Tuning a nanobody against a scytalone dehydratase-like protein

The target is a scytalone dehydratase-like domain-containing protein from sordariomyceta: MAKQPSFQDIIGCQAALYEWAESYDTKDWERLSKIVAPVLRIDYRSFLNMLWEEMPAEQFIAMASDQNVLGNKRLKTQHLVGVTKWVQTSENEITGYHQMRVAHQRYKDDELKEVEIKGHAHGKGTVWYRRVDEVWKFAGIEPDIRWGEYDHEKIFERHE

The starting binder is this nanobody: EVQLVESGGGLVQPGGSLRLSCAASGFEFKYSIMYWVRQAPGKGLEWVSEIANLSGKTKYPDSVKGRFTISRDNAKNTLYLQMNSLRPEDTAVYYCAKDNVFNNSPESLYRGQGTLVTVSS

This is the structural model for those sequences.
């Protein structure tokens, strides 16, 4: 078990993870910017067939806030993170294997009263954390979407 | 829906200056990386400036470095390009641009209709 992180380091990673989920679900991109590493590994091959080995933080923020992603003000989400397996891979790098469920609900218009579509992703999220200036930061994610509930595959279809 | 509307183009003599503006809507302007690109007659698209969303850092190719300045006003959702010491080679249609996060090709950029800059005696 030489790869088990200390309790203090796990708490640091959990703090970054909470800020990531909360920032996503409240669309608070300034908050998100405070807990991401300068460069991230973004592995979306599970659902977009795209991989960025070294995405600059500014590009990650631009992607998350995009009008076709979470910047769609008609889309509400909840990123639920469950039990986690923690592995320290180097002095400054930790990997978390997270049970994860993401609820999605998109509304018909800006009044956010009538639901147009809903869909939920079920599976695992692998999250990479990096220690930057003694603070554990969110440094990447690989979602493994094992199955979708309702119309999950249509949640991010482009608006005209 | 993404909308980018460029303005400020026109005819100017060599050595002159122009300031281009781009009104943006339909997306989170403050958190988007923004660009100016141009297309000279008979040529492909050329990147002429980039401004970051977080750091505000700017990038320029050698052809315009020191003469052009990109800036943004996030309160007004407006992007600017200050062009100084203009040369005939700068004649082009100038476009305000934003990345398409699902398609990395240069042809997939969101851009407006453009504004014509002509540098001529």
């Amino acid at each position: 078990m030489a790869k088990q992180p200390s309790f203090q380091d796990i708490i640091g990673c959990q703090a970054a993870l909470y800020e990531w989920a909360e920032s996503y679900d409240t669309k608070d991109w300034e908050r998100l910017s405070k807990i991401v590493a300068p460069v991230l590994r973004i592995d979306y091959r599970s659902f977009l067939n795209m991989l960025w080995e070294e995405m600059p933080a500014e590009q990650f923020i631009a992607m998350a806030s995009d009008q076709n992603v979470l910047g769609n003000k008609r889309l509400k989400t909840q990123h639920l993170v469950g039990v986690t397996k923690w592995v320290q891979t180097s002095e400054n790098e930790i990997t978390g294997y997270h049970q994860m469920r993401v609820a999605h609900q998109r509304y018909k218009d800006d009044e956010l009263k009538e639901v147009e579509i809903k869909g939920h992703a079920h599976g695992k999220g692998t999250v990479w954390y990096r220690r930057v200036d003694e603070v554990w930061k969110f440094a990447g994610i690989e979602p493994d979407i094992r199955w979708g509930e309702y119309d999950h595959e249509k949640i991010f279809e482009r608006h005209e | 829906e993404v909308q980018l509307v460029e303005s400020g183009g026109g005819l100017v003599q060599p050595g002159g200056s122009l300031r281009l503006s781009c009104a943006a809507s339909g997306f989170e302007f403050k958190y988007s990386i923004m660009y100016w690109v141009r297309q000279a007659p008979g040529k492909g698209l050329e990147w002429v400036s980039e401004i970051a969303n977080l750091s505000g850092k700017t990038k320029y190719p050698d052809s315009v470095k020191g003469r052009f300045t990109i800036s943004r006003d996030n309160a007004k959702n407006t992007l600017y390009l200050q062009m100084n010491s203009l040369r005939p080679e700068d004649t082009a249609v100038y476009y305000c641009a934003k990345d398409n996060v699902f398609n990395n090709s240069p042809e997939s950029l969101y851009r407006g209709q453009g504004t014509l800059v002509t540098v001529s005696s």

All structures and outcomes here are computed predictions, and none has been tested by experiment.

The first mutant puts tryptophan in place of the binder's Asp99, a CDR3 residue that only grazes the target's Asp66. This variant is predicted to bind more strongly and becomes the running best. Trp99 rests against target Gln59 and Met63, and binder Phe102 picks up target Asn68. A broad ring probably suits this helical surface better than a short acid next to another acid.

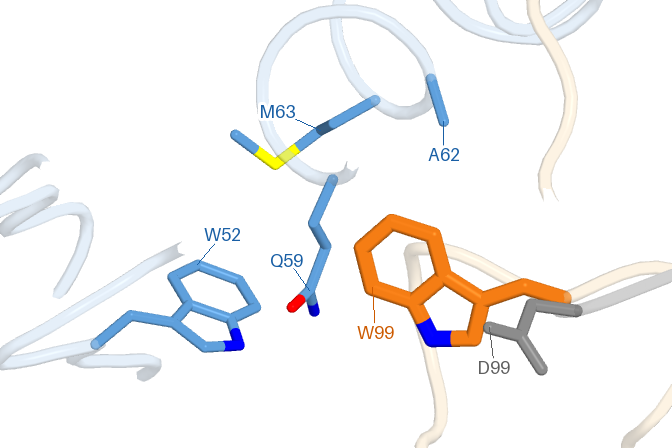
Tryptophan in place of Asp99 near target Gln59 and Met63, with the old side chain gray, the new one orange and target residues blue. Throughout, dashed lines are the polar contacts of just the one model drawn; the text counts only contacts that most of the models share.

Next come phenylalanine in place of Ile33 in CDR1 and lysine in place of Asn53 in CDR2. Ile33 touches target Gln59 and Ala62, while Asn53 lies against target Glu58 and hydrogen bonds to its backbone. Put simply, the pair is predicted to make the binder stick far less tightly. No reliable binding pose emerges, and either larger side chain could be crowding the helix.

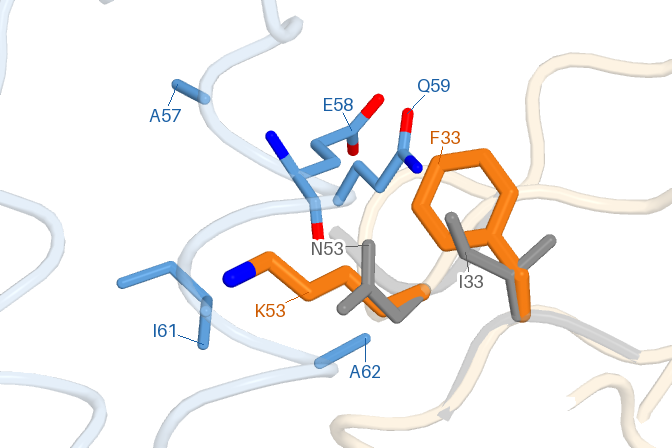
Phe33 and Lys53 overlaid on the earlier pose, near target Glu58, Gln59 and Ala62.

Proline in place of Asn53 changes that same neighbor of target Glu58. The computed effect on binding is about neutral, and the running best keeps asparagine. Proline still touches Glu58 but cannot donate the hydrogen bond, which suggests that the bond is dispensable.

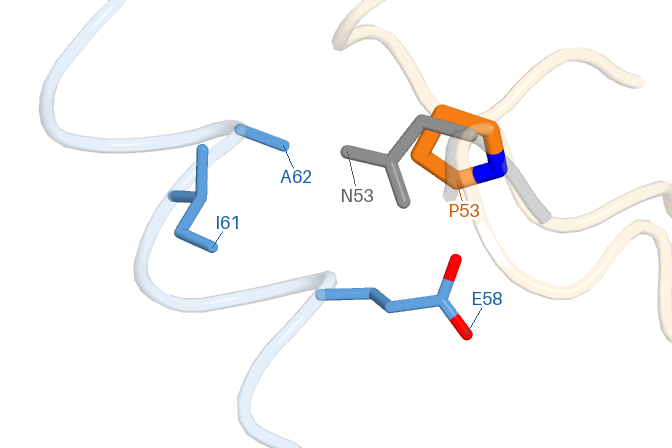
Proline in place of Asn53, beside target Glu58, Ile61 and Ala62.

In CDR3, proline goes in place of Val101, which sits against target Met63 and Asp66. The variant gains predicted affinity and becomes the running best. Pro101 keeps both contacts. Binder Glu28 now reaches target Ser65 and binder Trp99 reaches target Ala62, though binder Phe102 loses target Asn68. Proline restricts the backbone, so it may hold the loop in a shape that fits.

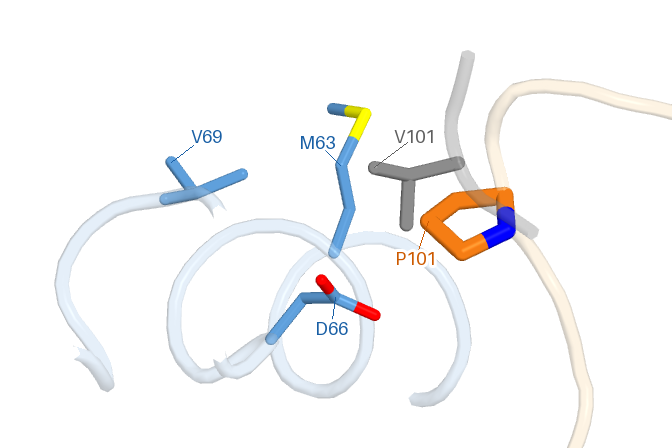
Proline in place of Val101, beside target Met63, Asp66 and Val69.

Tyrosine in place of Asn53 and methionine in place of Leu54 change two CDR2 residues that touch and hydrogen bond to target Glu58. Checked in silico, this looks like a large downgrade. Tyr53 meets target Ile61, and Met54 spreads over target Ala57, Glu58 and Ile61, but neither makes a hydrogen bond. The loop may sit less well around Glu58, although the two effects cannot be separated.

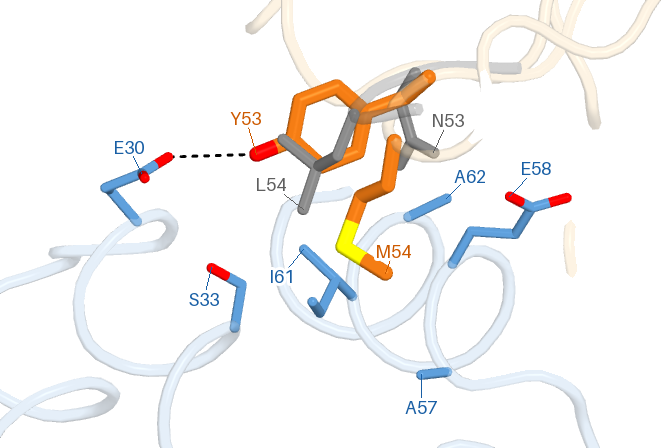
Tyrosine in place of Asn53 and methionine in place of Leu54, near target Ala57, Glu58 and Ile61.

Lysine in place of Asn53 now comes alone, again at the contact with target Glu58. This mutant is expected to bind far less strongly, and it has no dependable pose. Lysine might seem a natural partner for glutamate, but asparagine bonds to the backbone here, and the space is probably too tight for a long, charged chain.

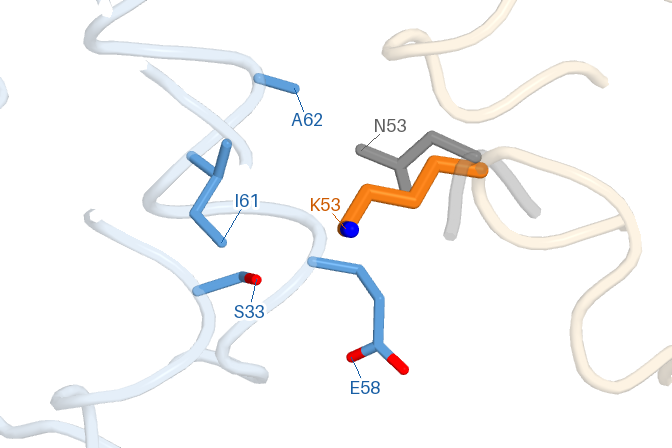
Lysine in place of Asn53, near target Glu58, Ile61 and Ala62.

Tryptophan in place of Pro101 changes the contact with target Met63 and Asp66. The modelled binder sticks less tightly, so proline stays. Trp101 keeps those partners, adds target Trp52 and Gln59, and makes backbone hydrogen bonds to target Asp66 and Asn68. However, the pose shifts. Despite new contacts elsewhere in CDR3, binder Trp99 loses target Gln59 and Ala62, and binder Ile33 also loses Ala62. The big ring seems to gain its contacts at its neighbors' expense.

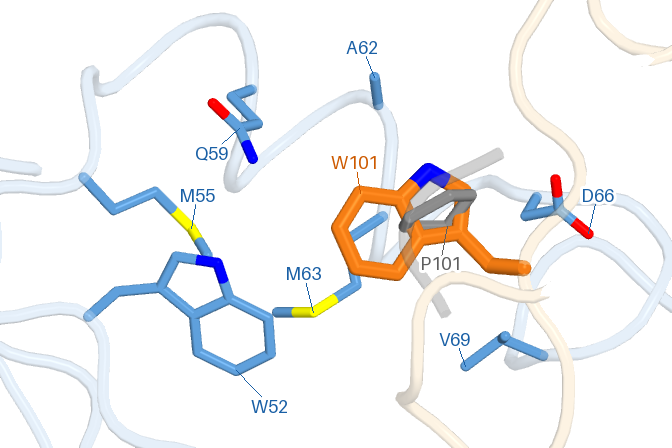
Tryptophan in place of Pro101 near target Trp52, Met63 and Asp66, with the old binder laid onto the new pose.

The next mutant has aspartate in place of Asn53, beside target Glu58, and serine in place of Lys98. That CDR3 lysine forms a salt bridge with target Asp66 and a hydrogen bond with target Gln67. The computed call is strongly unfavorable, and no convincing pose forms. Placing an acid near Glu58 and removing the partner of Asp66 could each contribute.

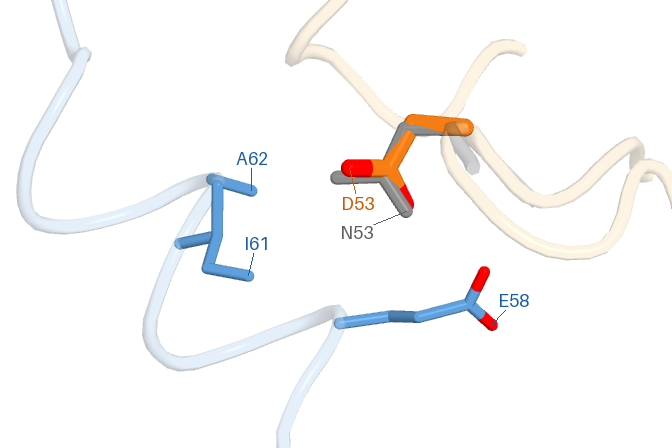
Aspartate in place of Asn53, overlaid on the earlier pose near target Glu58 and Ile61.

Isoleucine goes in place of both Asn53, at target Glu58, and Phe102, whose CDR3 ring touches target Leu48, Met63 and Val69. The variant suffers a large loss of predicted affinity. Ile53 touches target Glu58 and Ile61, while Ile102 keeps Leu48 and Val69 but misses Met63. Binder Leu54 and Ser55 also lose their backbone hydrogen bonds to Glu58. A disturbed CDR2, a less fully covered hydrophobic patch, or both may be responsible.

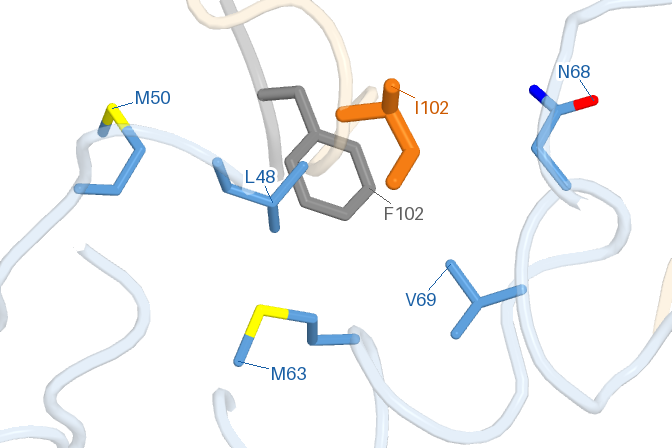
Isoleucine in place of Phe102, near target Leu48, Met63 and Val69.

Proline in place of Asn53 returns at target Glu58, now with isoleucine in place of Pro106, a CDR3 residue with no lasting target contact. In silico, the pair looks like an upgrade, and both mutations join the running best. Pro53 lies against Glu58, and Ile106 also lacks a steady partner. The contacts do not explain the gain, and proline alone was neutral in an earlier background.

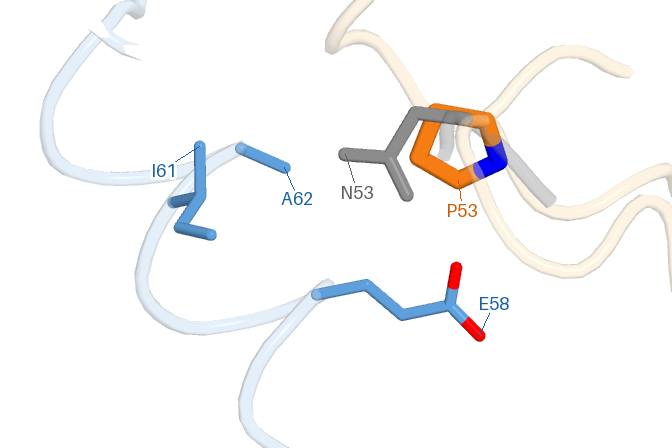
Proline in place of Asn53, with target Glu58, Ile61 and Ala62.

In CDR1, arginine goes in place of Tyr31, which leans on target Trp29 and Ile61 and hydrogen bonds to the backbone of target Glu30. This variant is predicted to bind far less strongly and cannot be placed with confidence. A flexible, charged chain is probably a poor substitute for a flat ring against these hydrophobic residues.

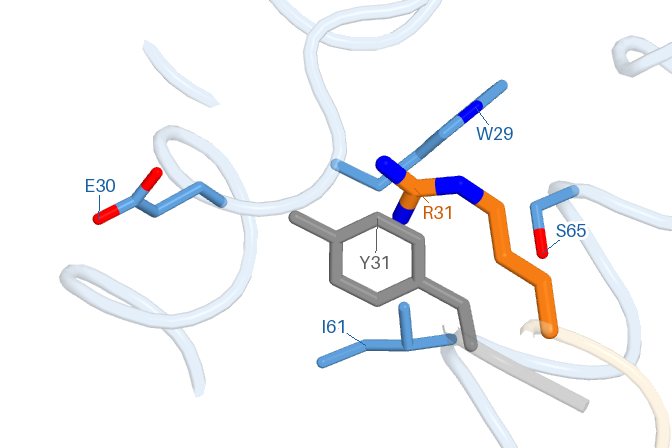
Arginine in place of Tyr31, near target Trp29, Glu30 and Ile61.

Aspartate in place of Ser55 alters a CDR2 residue that hydrogen bonds to target Glu58 through both backbone and side chain. In short, the binder is expected to stick less tightly. Asp55 puts a negative charge close to Glu58, likely trading those bonds for repulsion. Binder Tyr31 also loses its bond to target Glu30.

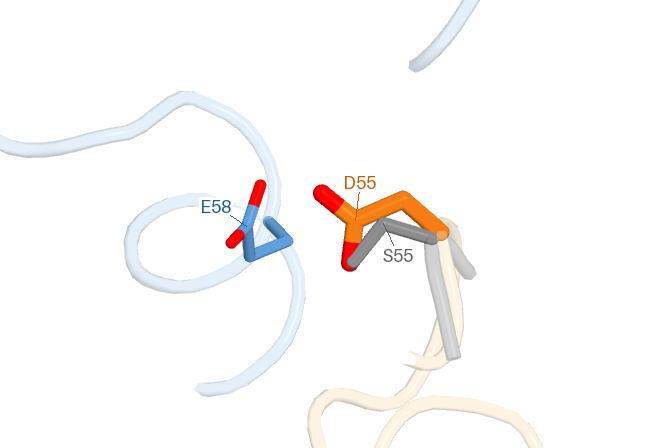
Aspartate in place of Ser55, beside target Glu58.

Arginine in place of Lys98 swaps the positive residue that pairs with target Asp66 and Gln67. The predicted effect on binding is strongly unfavorable. Arginine makes both the salt bridge and the hydrogen bond, so the contacts offer no explanation. Its broader tip may simply fit less well.

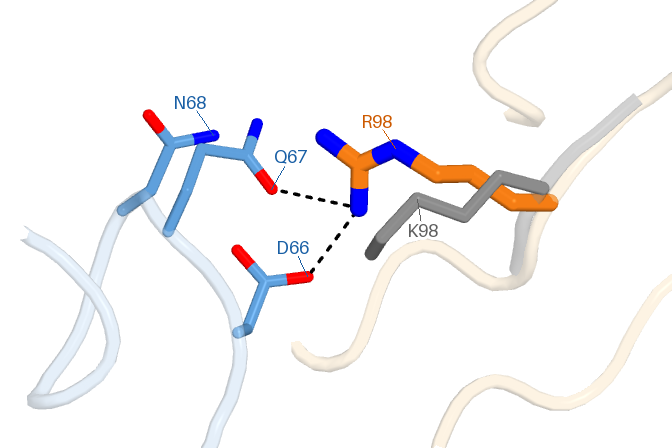
Arginine in place of Lys98, near target Asp66, Gln67 and Asn68.

A triple mutant puts alanine in place of Leu54, histidine in place of Lys98 and asparagine in place of Trp99. On the target, the leucine touches Glu58, the lysine Asp66 and Gln67, and the tryptophan Gln59, Ala62 and Met63. Predicted affinity falls sharply, and no trustworthy pose remains. Shrinking two packing residues while removing a dependable positive charge probably takes away too much support.

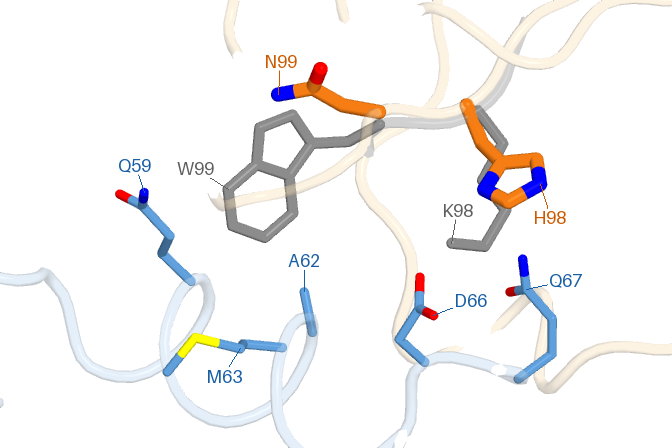
Asn99 and His98 overlaid on the earlier pose, near target Gln59, Met63 and Asp66.

Another triple has lysine in place of Tyr31, tyrosine in place of Lys98 and isoleucine in place of Pro101. The old residues meet the target around Trp29, Asp66 and Met63, respectively. By computation this is a large downgrade, again without a reliable pose. The single mutants at 31 and 98 make those positions plausible causes, but nothing is isolated here.

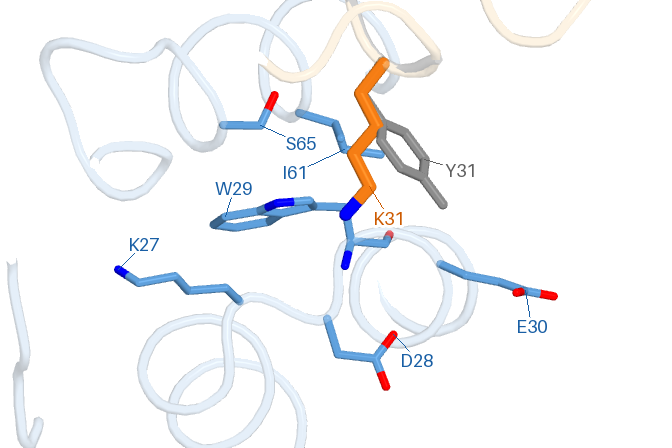
Lysine in place of Tyr31, overlaid on the earlier pose near target Trp29, Glu30 and Ile61.

Threonine in place of Glu28 comes with asparagine in place of Pro53. Glu28, in CDR1, touches target Trp29 and Ser65, and Pro53 touches target Glu58. The variant is predicted to bind far less strongly. Thr28 only brushes Ser65, while Asn53 regains its hydrogen bond to the Glu58 backbone without packing against that residue. Lost packing at either site could matter.

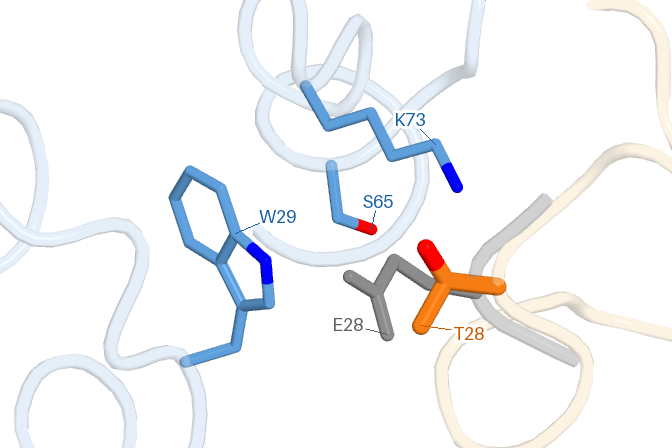
Threonine in place of Glu28, near target Trp29 and Ser65.

The next mutant combines aspartate in place of Glu28, tryptophan in place of Ala52 and alanine in place of Ser108. Glu28 rests on target Trp29 and Ser65, Ala52 in CDR2 just grazes target Glu58, and Ser108 in CDR3 has no consistent target contact. The binder is predicted to stick more tightly, and all three mutations are kept. The binder's new Trp52 covers target Pro56, Glu58 and Gln59, while Asp28 only skims Trp29 and Ser65, and Ala108 finds no steady partner. The added aromatic packing is a plausible reason, but no mutant separates the three changes.

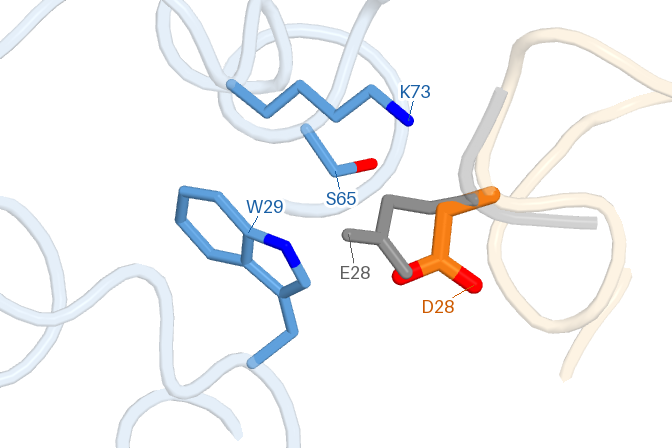
Aspartate in place of Glu28, near target Trp29 and Ser65.

That mutant is the best overall and is predicted to bind far better than the start. It carries Asp28, Trp52, Pro53, Trp99, Pro101, Ile106 and Ala108: EVQLVESGGGLVQPGGSLRLSCAASGFDFKYSIMYWVRQAPGKGLEWVSEIWPLSGKTKYPDSVKGRFTISRDNAKNTLYLQMNSLRPEDTAVYYCAKWNPFNNSIEALYRGQGTLVTVSS

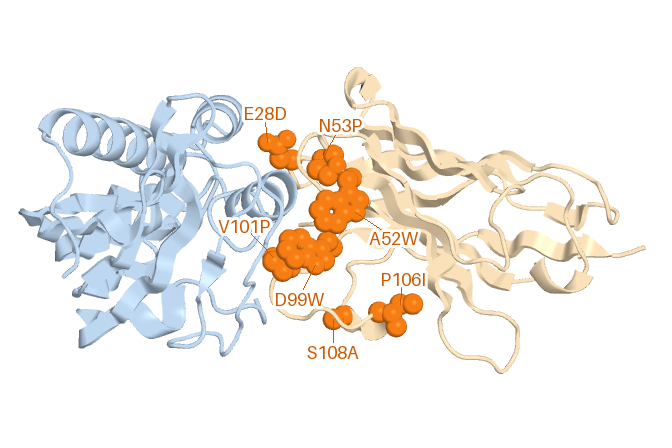
The final complex, with the target pale blue, the binder pale orange and side chains that differ from the start as orange spheres.

The predictions favor a binder that covers the target's helical face with aromatic and hydrophobic side chains. Binder Tyr31 lies on target Trp29 and Ile61, binder Ile33 and Trp99 share target Gln59 and Ala62, and binder Phe102 reaches the target's loop residues Leu48 and Val69. Tryptophan at binder position 52 extends that cover, though the evidence for 33, 52 and 102 comes only from combined mutations. Compact residues suit the positions in between: proline at 101, and proline or, in some backgrounds, asparagine at 53.

The favored polar contacts are specific, with lysine at binder position 98 for target Asp66 and Gln67, and binder Ser55 plus the CDR2 backbone for target Glu58. On the binder, the predictions argue against an acid at 55, lysine at 53, arginine at 31 or 98, and a bulky ring at 101, even though that ring adds contacts of its own.